User: The target is a nuclear transport factor 2 family protein from Actinomycetes.

Target sequence: MPSNATATGPRVAGTVRPRDVSSLPRARPARWTGCMTDQISREDRRVAESDIARLVHTYCHRLDAGDFDAVAAMFEHATWQLSSEIVTTGSAEKTAVLQEAMMLHDGKPGTRHMVSNLVVDVAGDGQTARSLSYVLTSQVAPGFPLQLISQARYEDTFSNRNGQWRFASRVVHSDGVGDMSHHQKGAAG

Starting nanobody, numbered sequentially: QVQLQESGGGSVQAGGSLRLSCVASGSISSIKLMDWYRQAPGKQRELVAGISSRGITYYGDFVKGRFTISRDNAKNTVYLQMDSLKPEDTAVYYCAAINFPTIESAIAYWGHGTQVTVSS

This is the structural model for those sequences.
Amino acid sequence: MPSNATATGPRVAGTVRPRDVSSLPRARPARWTGCMTDQISREDRRVAESDIARLVHTYCHRLDAGDFDAVAAMFEHATWQLSSEIVTTGSAEKTAVLQEAMMLHDGKPGTRHMVSNLVVDVAGDGQTARSLSYVLTSQVAPGFPLQLISQARYEDTFSNRNGQWRFASRVVHSDGVGDMSHHQKGAAG
Amino acid sequence: QVQLQESGGGSVQAGGSLRLSCVASGSISSIKLMDWYRQAPGKQRELVAGISSRGITYYGDFVKGRFTISRDNAKNTVYLQMDSLKPEDTAVYYCAAINFPTIESAIAYWGHGTQVTVSS
Repeated sequence: MPSNATATGPRVAGTVRPRDVSSLPRARPARWTGCMTDQISREDRRVAESDIARLVHTYCHRLDAGDFDAVAAMFEHATWQLSSEIVTTGSAEKTAVLQEAMMLHDGKPGTRHMVSNLVVDVAGDGQTARSLSYVLTSQVAPGFPLQLISQARYEDTFSNRNGQWRFASRVVHSDGVGDMSHHQKGAAG
Repeated sequence: QVQLQESGGGSVQAGGSLRLSCVASGSISSIKLMDWYRQAPGKQRELVAGISSRGITYYGDFVKGRFTISRDNAKNTVYLQMDSLKPEDTAVYYCAAINFPTIESAIAYWGHGTQVTVSS
């Protein structure tokens, strides 16, 4: 789930494999069931963690630039639920949602989404990952002095598709909001 | 608060065309998206096409260029032009109007649906 601007209500995180294969040498020699999906190396894990951190931070830069097409593209392969009845499925639809919900001031939202305390956990087979992070959002806009408008946490999942990491899901856990009236169109009313 | 009335459904031979209309009334100034969904027997409801108040259009993958959504703001009407129809397009087609007080609290209003039947 992107920030408040793109988040929908609670959703199930992407499918995580039921268990870590590293813990299951049972009736067979330990190597027979693992030969096809060996654990990723320590270096490959570090590379994955770096790539995932880049995704999380890139989202913030794109959103704060008001580049809603670029934000939507990051979530093209993720299902984004708007209500119990409405689910988005493509980047064009997600762009439409962002444009309809978000306020721009001379083409820019005036926000800074600042991610911190990012922890990334890559599954042993290197095919899925999860991250947790804090996000503080500040805003300054015409007639709106610099202030914090939101505190939240991102719970993200990712999938590896042919060596490229992509968002699979996001849940935004809102801790609280300040004055959102210059950020989301519905907040004023 | 928002009422939607679909029309234009009916029966047509494969390869044919239909044009669906959805007229919105009531508290329509708050509506941000107008979508068409469809549901065939035994299947989940799926997005066919949509158009935002700012004119962005989007389509379900199965459409593959065969359908075109458009809007007449003076009549508060959204149209779905369906060309090159296939038997697989047989379904009830629903108009939906969507508002976003916030993205996390989107509200959908639904029409009653119109039947489209495509025979081979």

Advisor: All structures and effects discussed here are a model's predictions, plausible but untested by experiment.

User: The first step mutates the nanobody's serine 52 to tryptophan and isoleucine 103 to alanine. What happens?

Advisor: Predicted binding is sharply reduced from the starting design, our incumbent. Ser52 in CDR2 hydrogen-bonds to the target's helical Glu100, and Ile103 in CDR3 rests against its Val97 and Ala101. The variant cannot be placed reliably, but crowding at 52 or lost hydrophobic contact at 103 could be responsible.

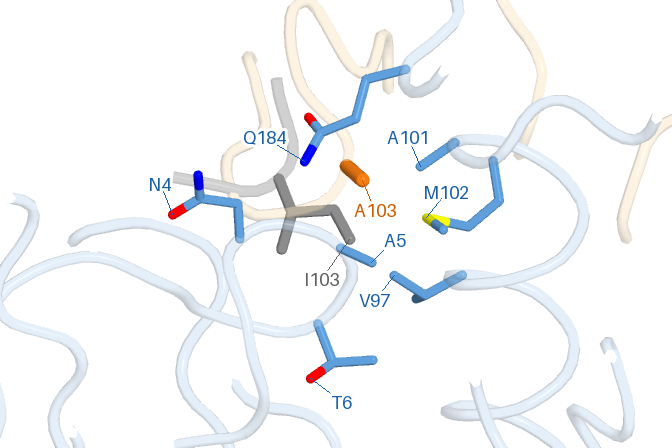
Isoleucine 103 to alanine, overlaid on the earlier pose near target Val97 and Ala101, with the old side chain gray, the new orange and the target blue. These views use one predicted model apiece and draw its polar contacts as dashes; the description keeps to bonds found in a majority of the models.

User: What about tyrosine 58 to histidine with phenylalanine 100 to leucine?

Advisor: This scores below the incumbent. CDR2's Tyr58 covers the target's Ala92, Glu93 and Ala96, while CDR3's Phe100 meets its Val97 and Glu100. Smaller side chains may cover this helix less well, though the new pose is uncertain.

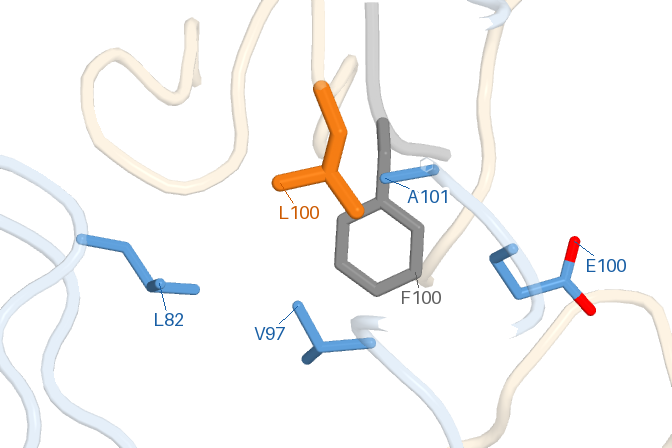
Phenylalanine 100 to leucine, with target Leu82, Val97, Glu100 and Ala101.

User: Proline 101 to leucine?

Advisor: It is expected to be a weaker binder. Either residue only grazes the target's C-terminal region, and the nanobody's Lys32 loses contact with target Glu100. Proline may help shape CDR3, but the contacts explain little.

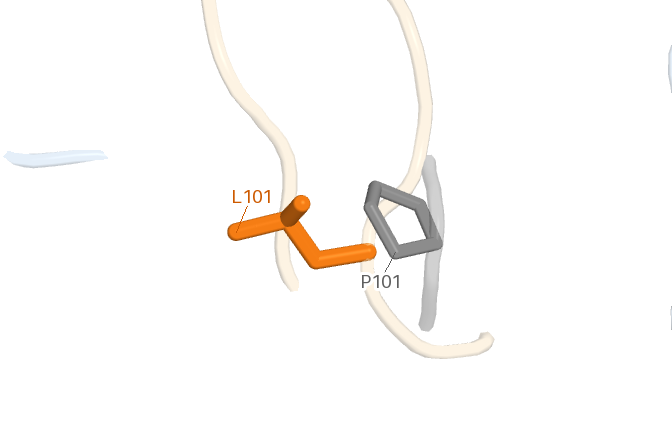
Proline 101 to leucine, with the old binder overlaid on the new pose and no target residue close enough to draw.

User: Serine 52 to alanine and isoleucine 56 to phenylalanine?

Advisor: Predicted binding is reduced. Alanine lacks the hydroxyl that bonds to target Glu100, and phenylalanine adds bulk where CDR2's Ile56 meets target Thr95, Ala96 and Gln99. With no dependable pose, either could be the cause.

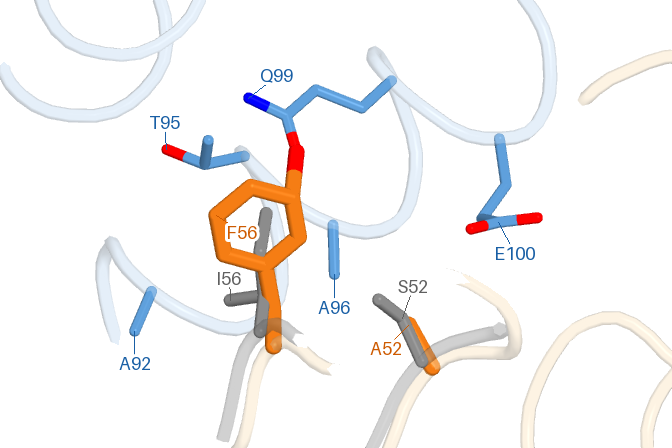
Isoleucine 56 to phenylalanine and serine 52 to alanine, with target Thr95, Ala96, Gln99 and Glu100.

User: Serine 52 to tryptophan with isoleucine 103 to methionine?

Advisor: The pair scores far below the incumbent, and its placement is unresolved. Keeping a sizeable hydrophobic residue at 103 brings no rescue, which casts suspicion on the tryptophan.

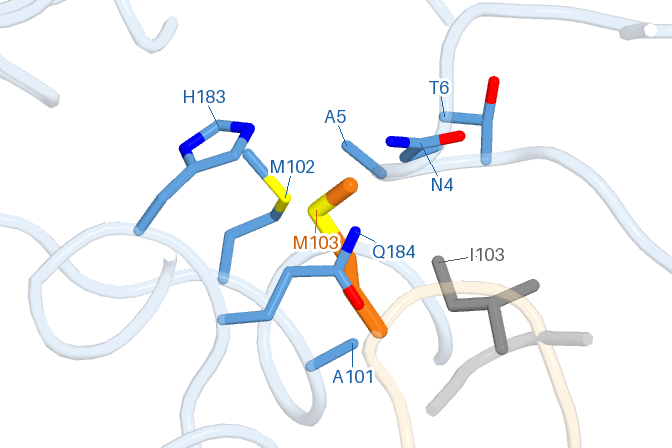
Isoleucine 103 to methionine, overlaid on the earlier pose near target Ala101 and Met102.

User: Tyrosine 58 to arginine and glutamate 104 to lysine?

Advisor: This is expected to be a much weaker binder. It removes Tyr58's ring from the target helix and reverses the charge of CDR3's Glu104, which only brushes target Val172. No trustworthy pose emerges to separate the effects.

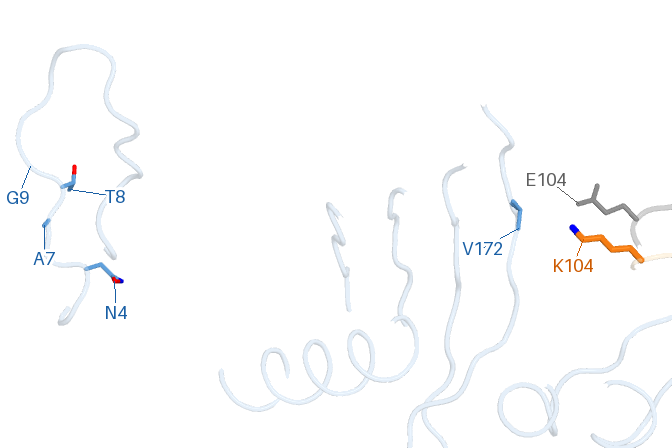
Glutamate 104 to lysine, near target Val172 and N-terminal residues including Asn4.

User: Lysine 32 to histidine?

Advisor: Predicted binding is essentially unchanged. Lys32 in CDR1 lies against target Glu100, whereas histidine hardly reaches it. The nanobody's Phe100 also loses that glutamate, while its Ile103 gains target Met102. The lysine's contact seems dispensable, but the incumbent stays.

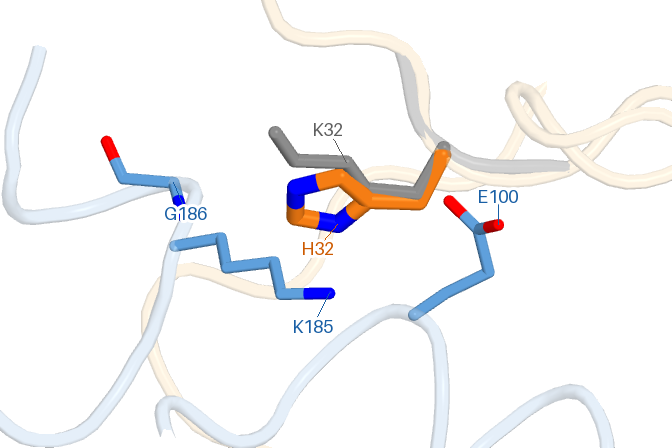
Lysine 32 to histidine, with the old binder overlaid on the new pose, near target Glu100, Lys185 and Gly186.

User: Isoleucine 56 to leucine and threonine 102 to glycine?

Advisor: These score about level with the incumbent and are not kept. Leu56 retains target Thr95 and Ala96 but loses Gln99. In CDR3, Gly102 makes a backbone hydrogen bond to target Gln184, which threonine only skims. Gains and losses may cancel.

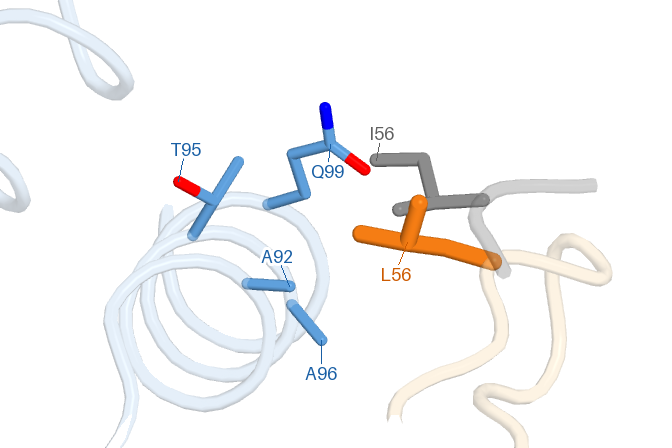
Isoleucine 56 to leucine, with target Ala92, Thr95, Ala96 and Gln99.

User: Serine 53 to lysine and isoleucine 56 to tyrosine?

Advisor: Predicted binding is about the same, so neither is retained. In CDR2, Lys53 loses serine's side-chain hydrogen bond to target Glu100 but keeps the backbone one. Tyr56 settles against target Ala92 and Ala96, suggesting that a ring can fit here.

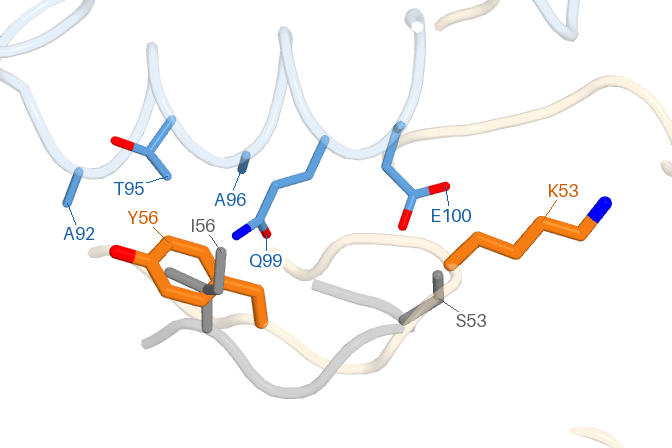
Isoleucine 56 to tyrosine and serine 53 to lysine, with target Ala92, Ala96 and Glu100.

User: Serine 53 to arginine, proline 101 to leucine, threonine 102 to serine and isoleucine 103 to leucine?

Advisor: This is expected to be a stronger binder, and becomes the incumbent. Leu103 moves from the target's Val97 and Ala101 to its Trp80 and Leu98, hydrophobic partners that suit leucine. Arg53 keeps the backbone bond to target Glu100, while Leu101 and Ser102 only brush target Gln184. Leu103 is a plausible contributor, especially as Leu101 alone scores below the start, but this step cannot isolate it.

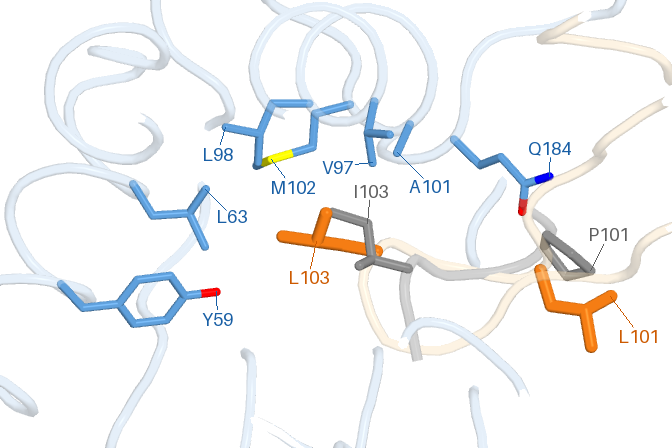
Isoleucine 103 to leucine and proline 101 to leucine, with the old binder overlaid on the new pose, near target Leu63, Val97, Leu98 and Ala101.

User: Serine 52 to tyrosine?

Advisor: Predicted binding is greatly reduced, and the model cannot settle on a pose. Ser52 sits against target Glu100, so, as with tryptophan, there is probably no room for a large ring.

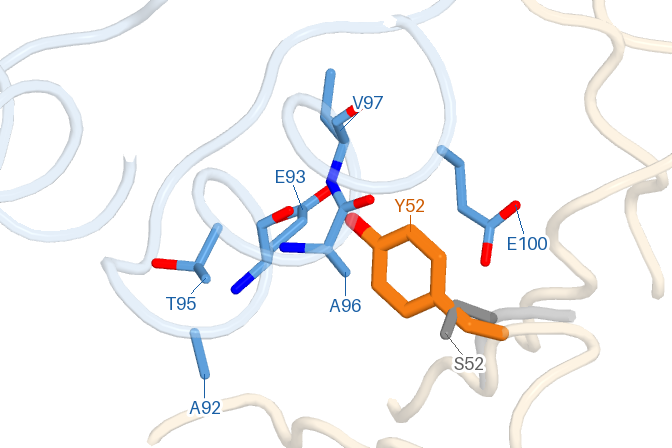
Serine 52 to tyrosine, overlaid on the earlier pose near target Ala96, Val97 and Glu100.

User: Serine 105 to histidine?

Advisor: It scores above the incumbent and replaces it. This CDR3 serine scarcely reaches target Leu82, whereas histidine lies against the strand residue Ser174 and hydrogen-bonds to it. The nanobody's Glu104 also gains target Ala152 and a hydrogen bond to Tyr154. A longer polar side chain apparently helps the loop engage the strands, outweighing the lost backbone bond between nanobody Ala106 and target Leu82.

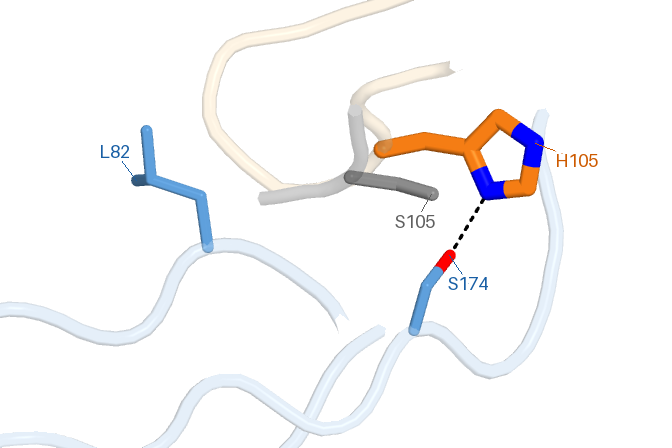
Serine 105 to histidine, with target Leu82 and Ser174.

User: Arginine 53 to threonine and phenylalanine 100 to tryptophan?

Advisor: The variant scores far below the incumbent. Thr53 bonds to target Glu100 through its side chain instead of its backbone. Trp100 gains target Leu82, Ile86 and Gln184 but leaves Glu100, as does the nanobody's Lys32. A disturbed fit around that glutamate may outweigh the additions.

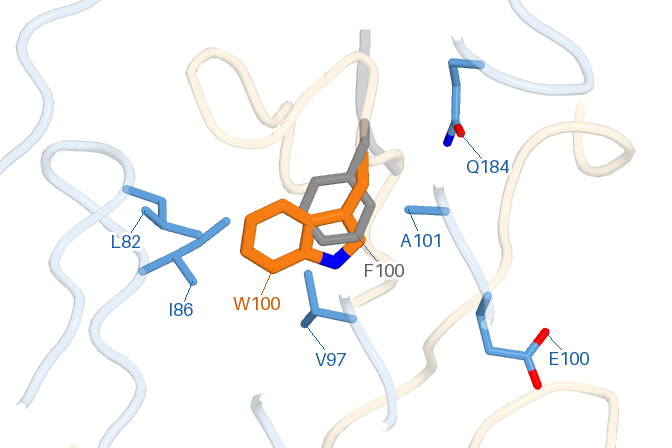
Phenylalanine 100 to tryptophan, with target Leu82, Ile86, Val97 and Glu100.

User: Tyrosine 58 to tryptophan, isoleucine 98 to methionine, leucine 101 to valine and serine 102 to aspartate?

Advisor: Predicted binding is heavily reduced. Trp58 hydrogen-bonds to target Glu93 but loses Ala92, and CDR3's Met98 adds target Leu82 to Ile86. Val101 and Asp102 remain peripheral. The pose shifts, separating nanobody Arg54 from target Glu100 and nanobody Leu103 from target Leu63. Those losses may matter, though no single mutation can be blamed.

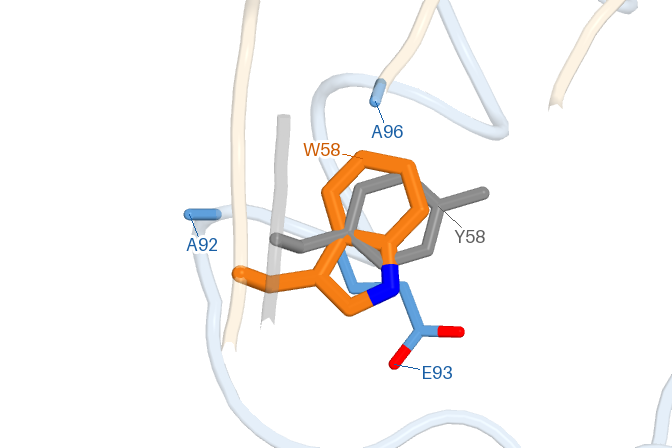
Tyrosine 58 to tryptophan, with target Ala92, Glu93 and Ala96.

User: Threonine 57 to isoleucine and serine 102 to threonine?

Advisor: Predicted binding is improved, and both are carried forward. Position 57 in CDR2 only grazes target Ala92 either way. The restored Thr102 nestles against target Ser150, Met180 and His183, which serine merely brushes, while nanobody Leu101 gains target Val177 and nanobody Glu104 bonds to target His113. Threonine's extra methyl may seat the loop better, though Ile57 could contribute.

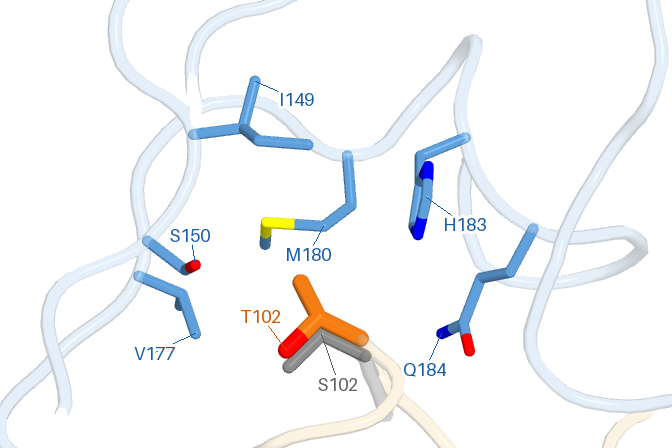
Serine 102 to threonine, with target Ser150, Met180 and His183.

User: Lysine 32 to serine and leucine 103 to alanine?

Advisor: A much weaker binder is expected. Ser32 still touches target Glu100, but Ala103 meets only target Met102, abandoning Leu63, Trp80, Leu98 and Ala101. The new contacts of nanobody Leu101 and Glu104 vanish too. Since position 32 tolerates histidine, emptying this hydrophobic pocket is the likelier cause.

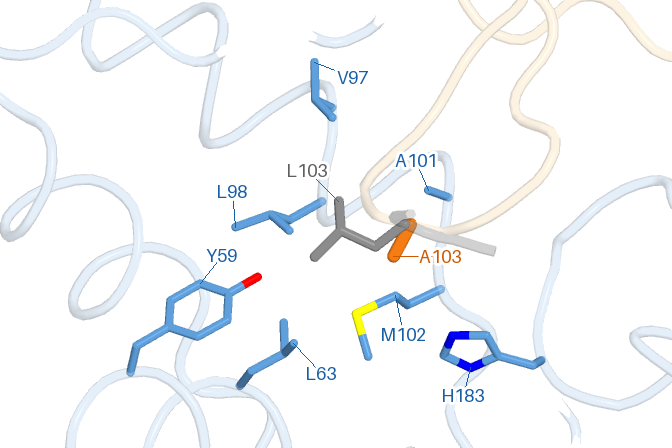
Leucine 103 to alanine, with target Leu63, Leu98, Ala101 and Met102.

User: Isoleucine 28 to threonine and alanine 106 to leucine?

Advisor: This scores above the incumbent and takes over. CDR1's position 28 has no lasting target contact either way. In CDR3, Leu106 rests on target Leu82, Ser83 and Ile86, a largely hydrophobic strand patch that alanine hardly reaches. The nanobody's framework Tyr37 and Trp110 also pick up that isoleucine. Filling this patch probably helps, although Thr28 is not tested separately.

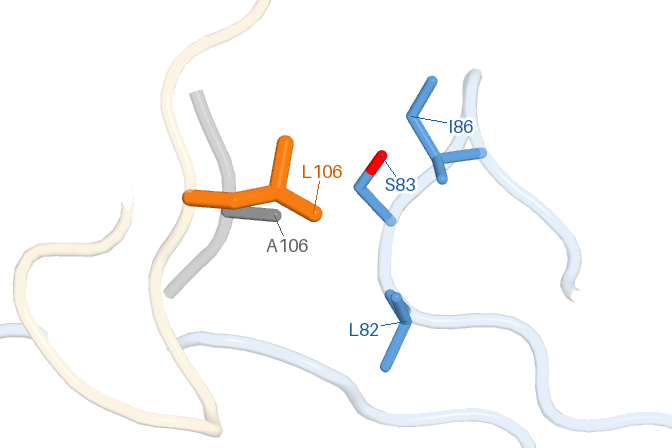
Alanine 106 to leucine, with target Leu82, Ser83 and Ile86.

User: Alanine 108 to leucine?

Advisor: Predicted binding is effectively unchanged, so the incumbent stands. CDR3's Ala108 already touches target Ile86. Leucine adds target Glu85, but nanobody Trp110 loses the isoleucine, suggesting an even trade.

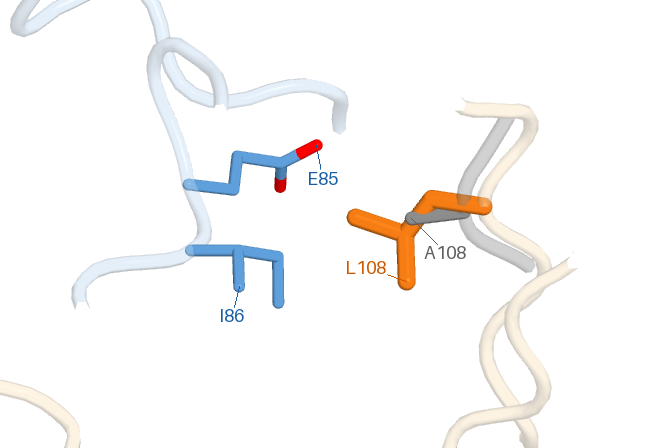
Alanine 108 to leucine, with target Glu85 and Ile86.

User: Which design comes out best overall?

Advisor: The incumbent, which is expected to be a much stronger binder than the start and has a confidently modelled interface. Its new residues are Thr28, Arg53, Ile57, Leu101, Leu103, His105 and Leu106.

Final sequence: QVQLQESGGGSVQAGGSLRLSCVASGSTSSIKLMDWYRQAPGKQRELVAGISRRGIIYYGDFVKGRFTISRDNAKNTVYLQMDSLKPEDTAVYYCAAINFLTLEHLIAYWGHGTQVTVSS

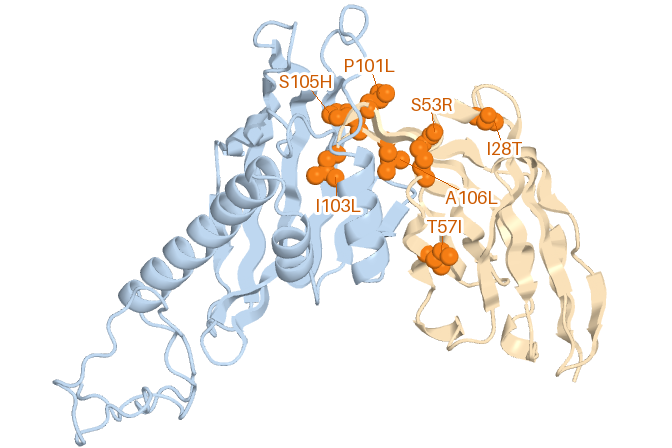
The final complex, with the target pale blue, the nanobody pale orange and side chains differing from the start as orange spheres.

User: What does this target want from a binder?

Advisor: Along the target helix from Ala92 to Ala101, the predictions favor a small nanobody Ser52, aromatic Tyr58 and Phe100, and a positive Arg54, which forms a salt bridge with target Glu100. They favor nanobody Leu103 in the hydrophobic pocket around target Trp80 and Leu98, and nanobody Leu106, Tyr37 and Trp110 around target Ile86. Against the target's strands, they favor a compact Thr102 and polar hydrogen bonders, with nanobody Glu104 reaching target His113 and Tyr154, and nanobody His105 reaching the backbone of target Gln151 and Gly176.

Nanobody positions 32, 56 and 108 look more forgiving. The predictions argue against large rings at 52 and, less directly because those mutations come in combinations, against alanine at 103 or replacing Tyr58 or Phe100.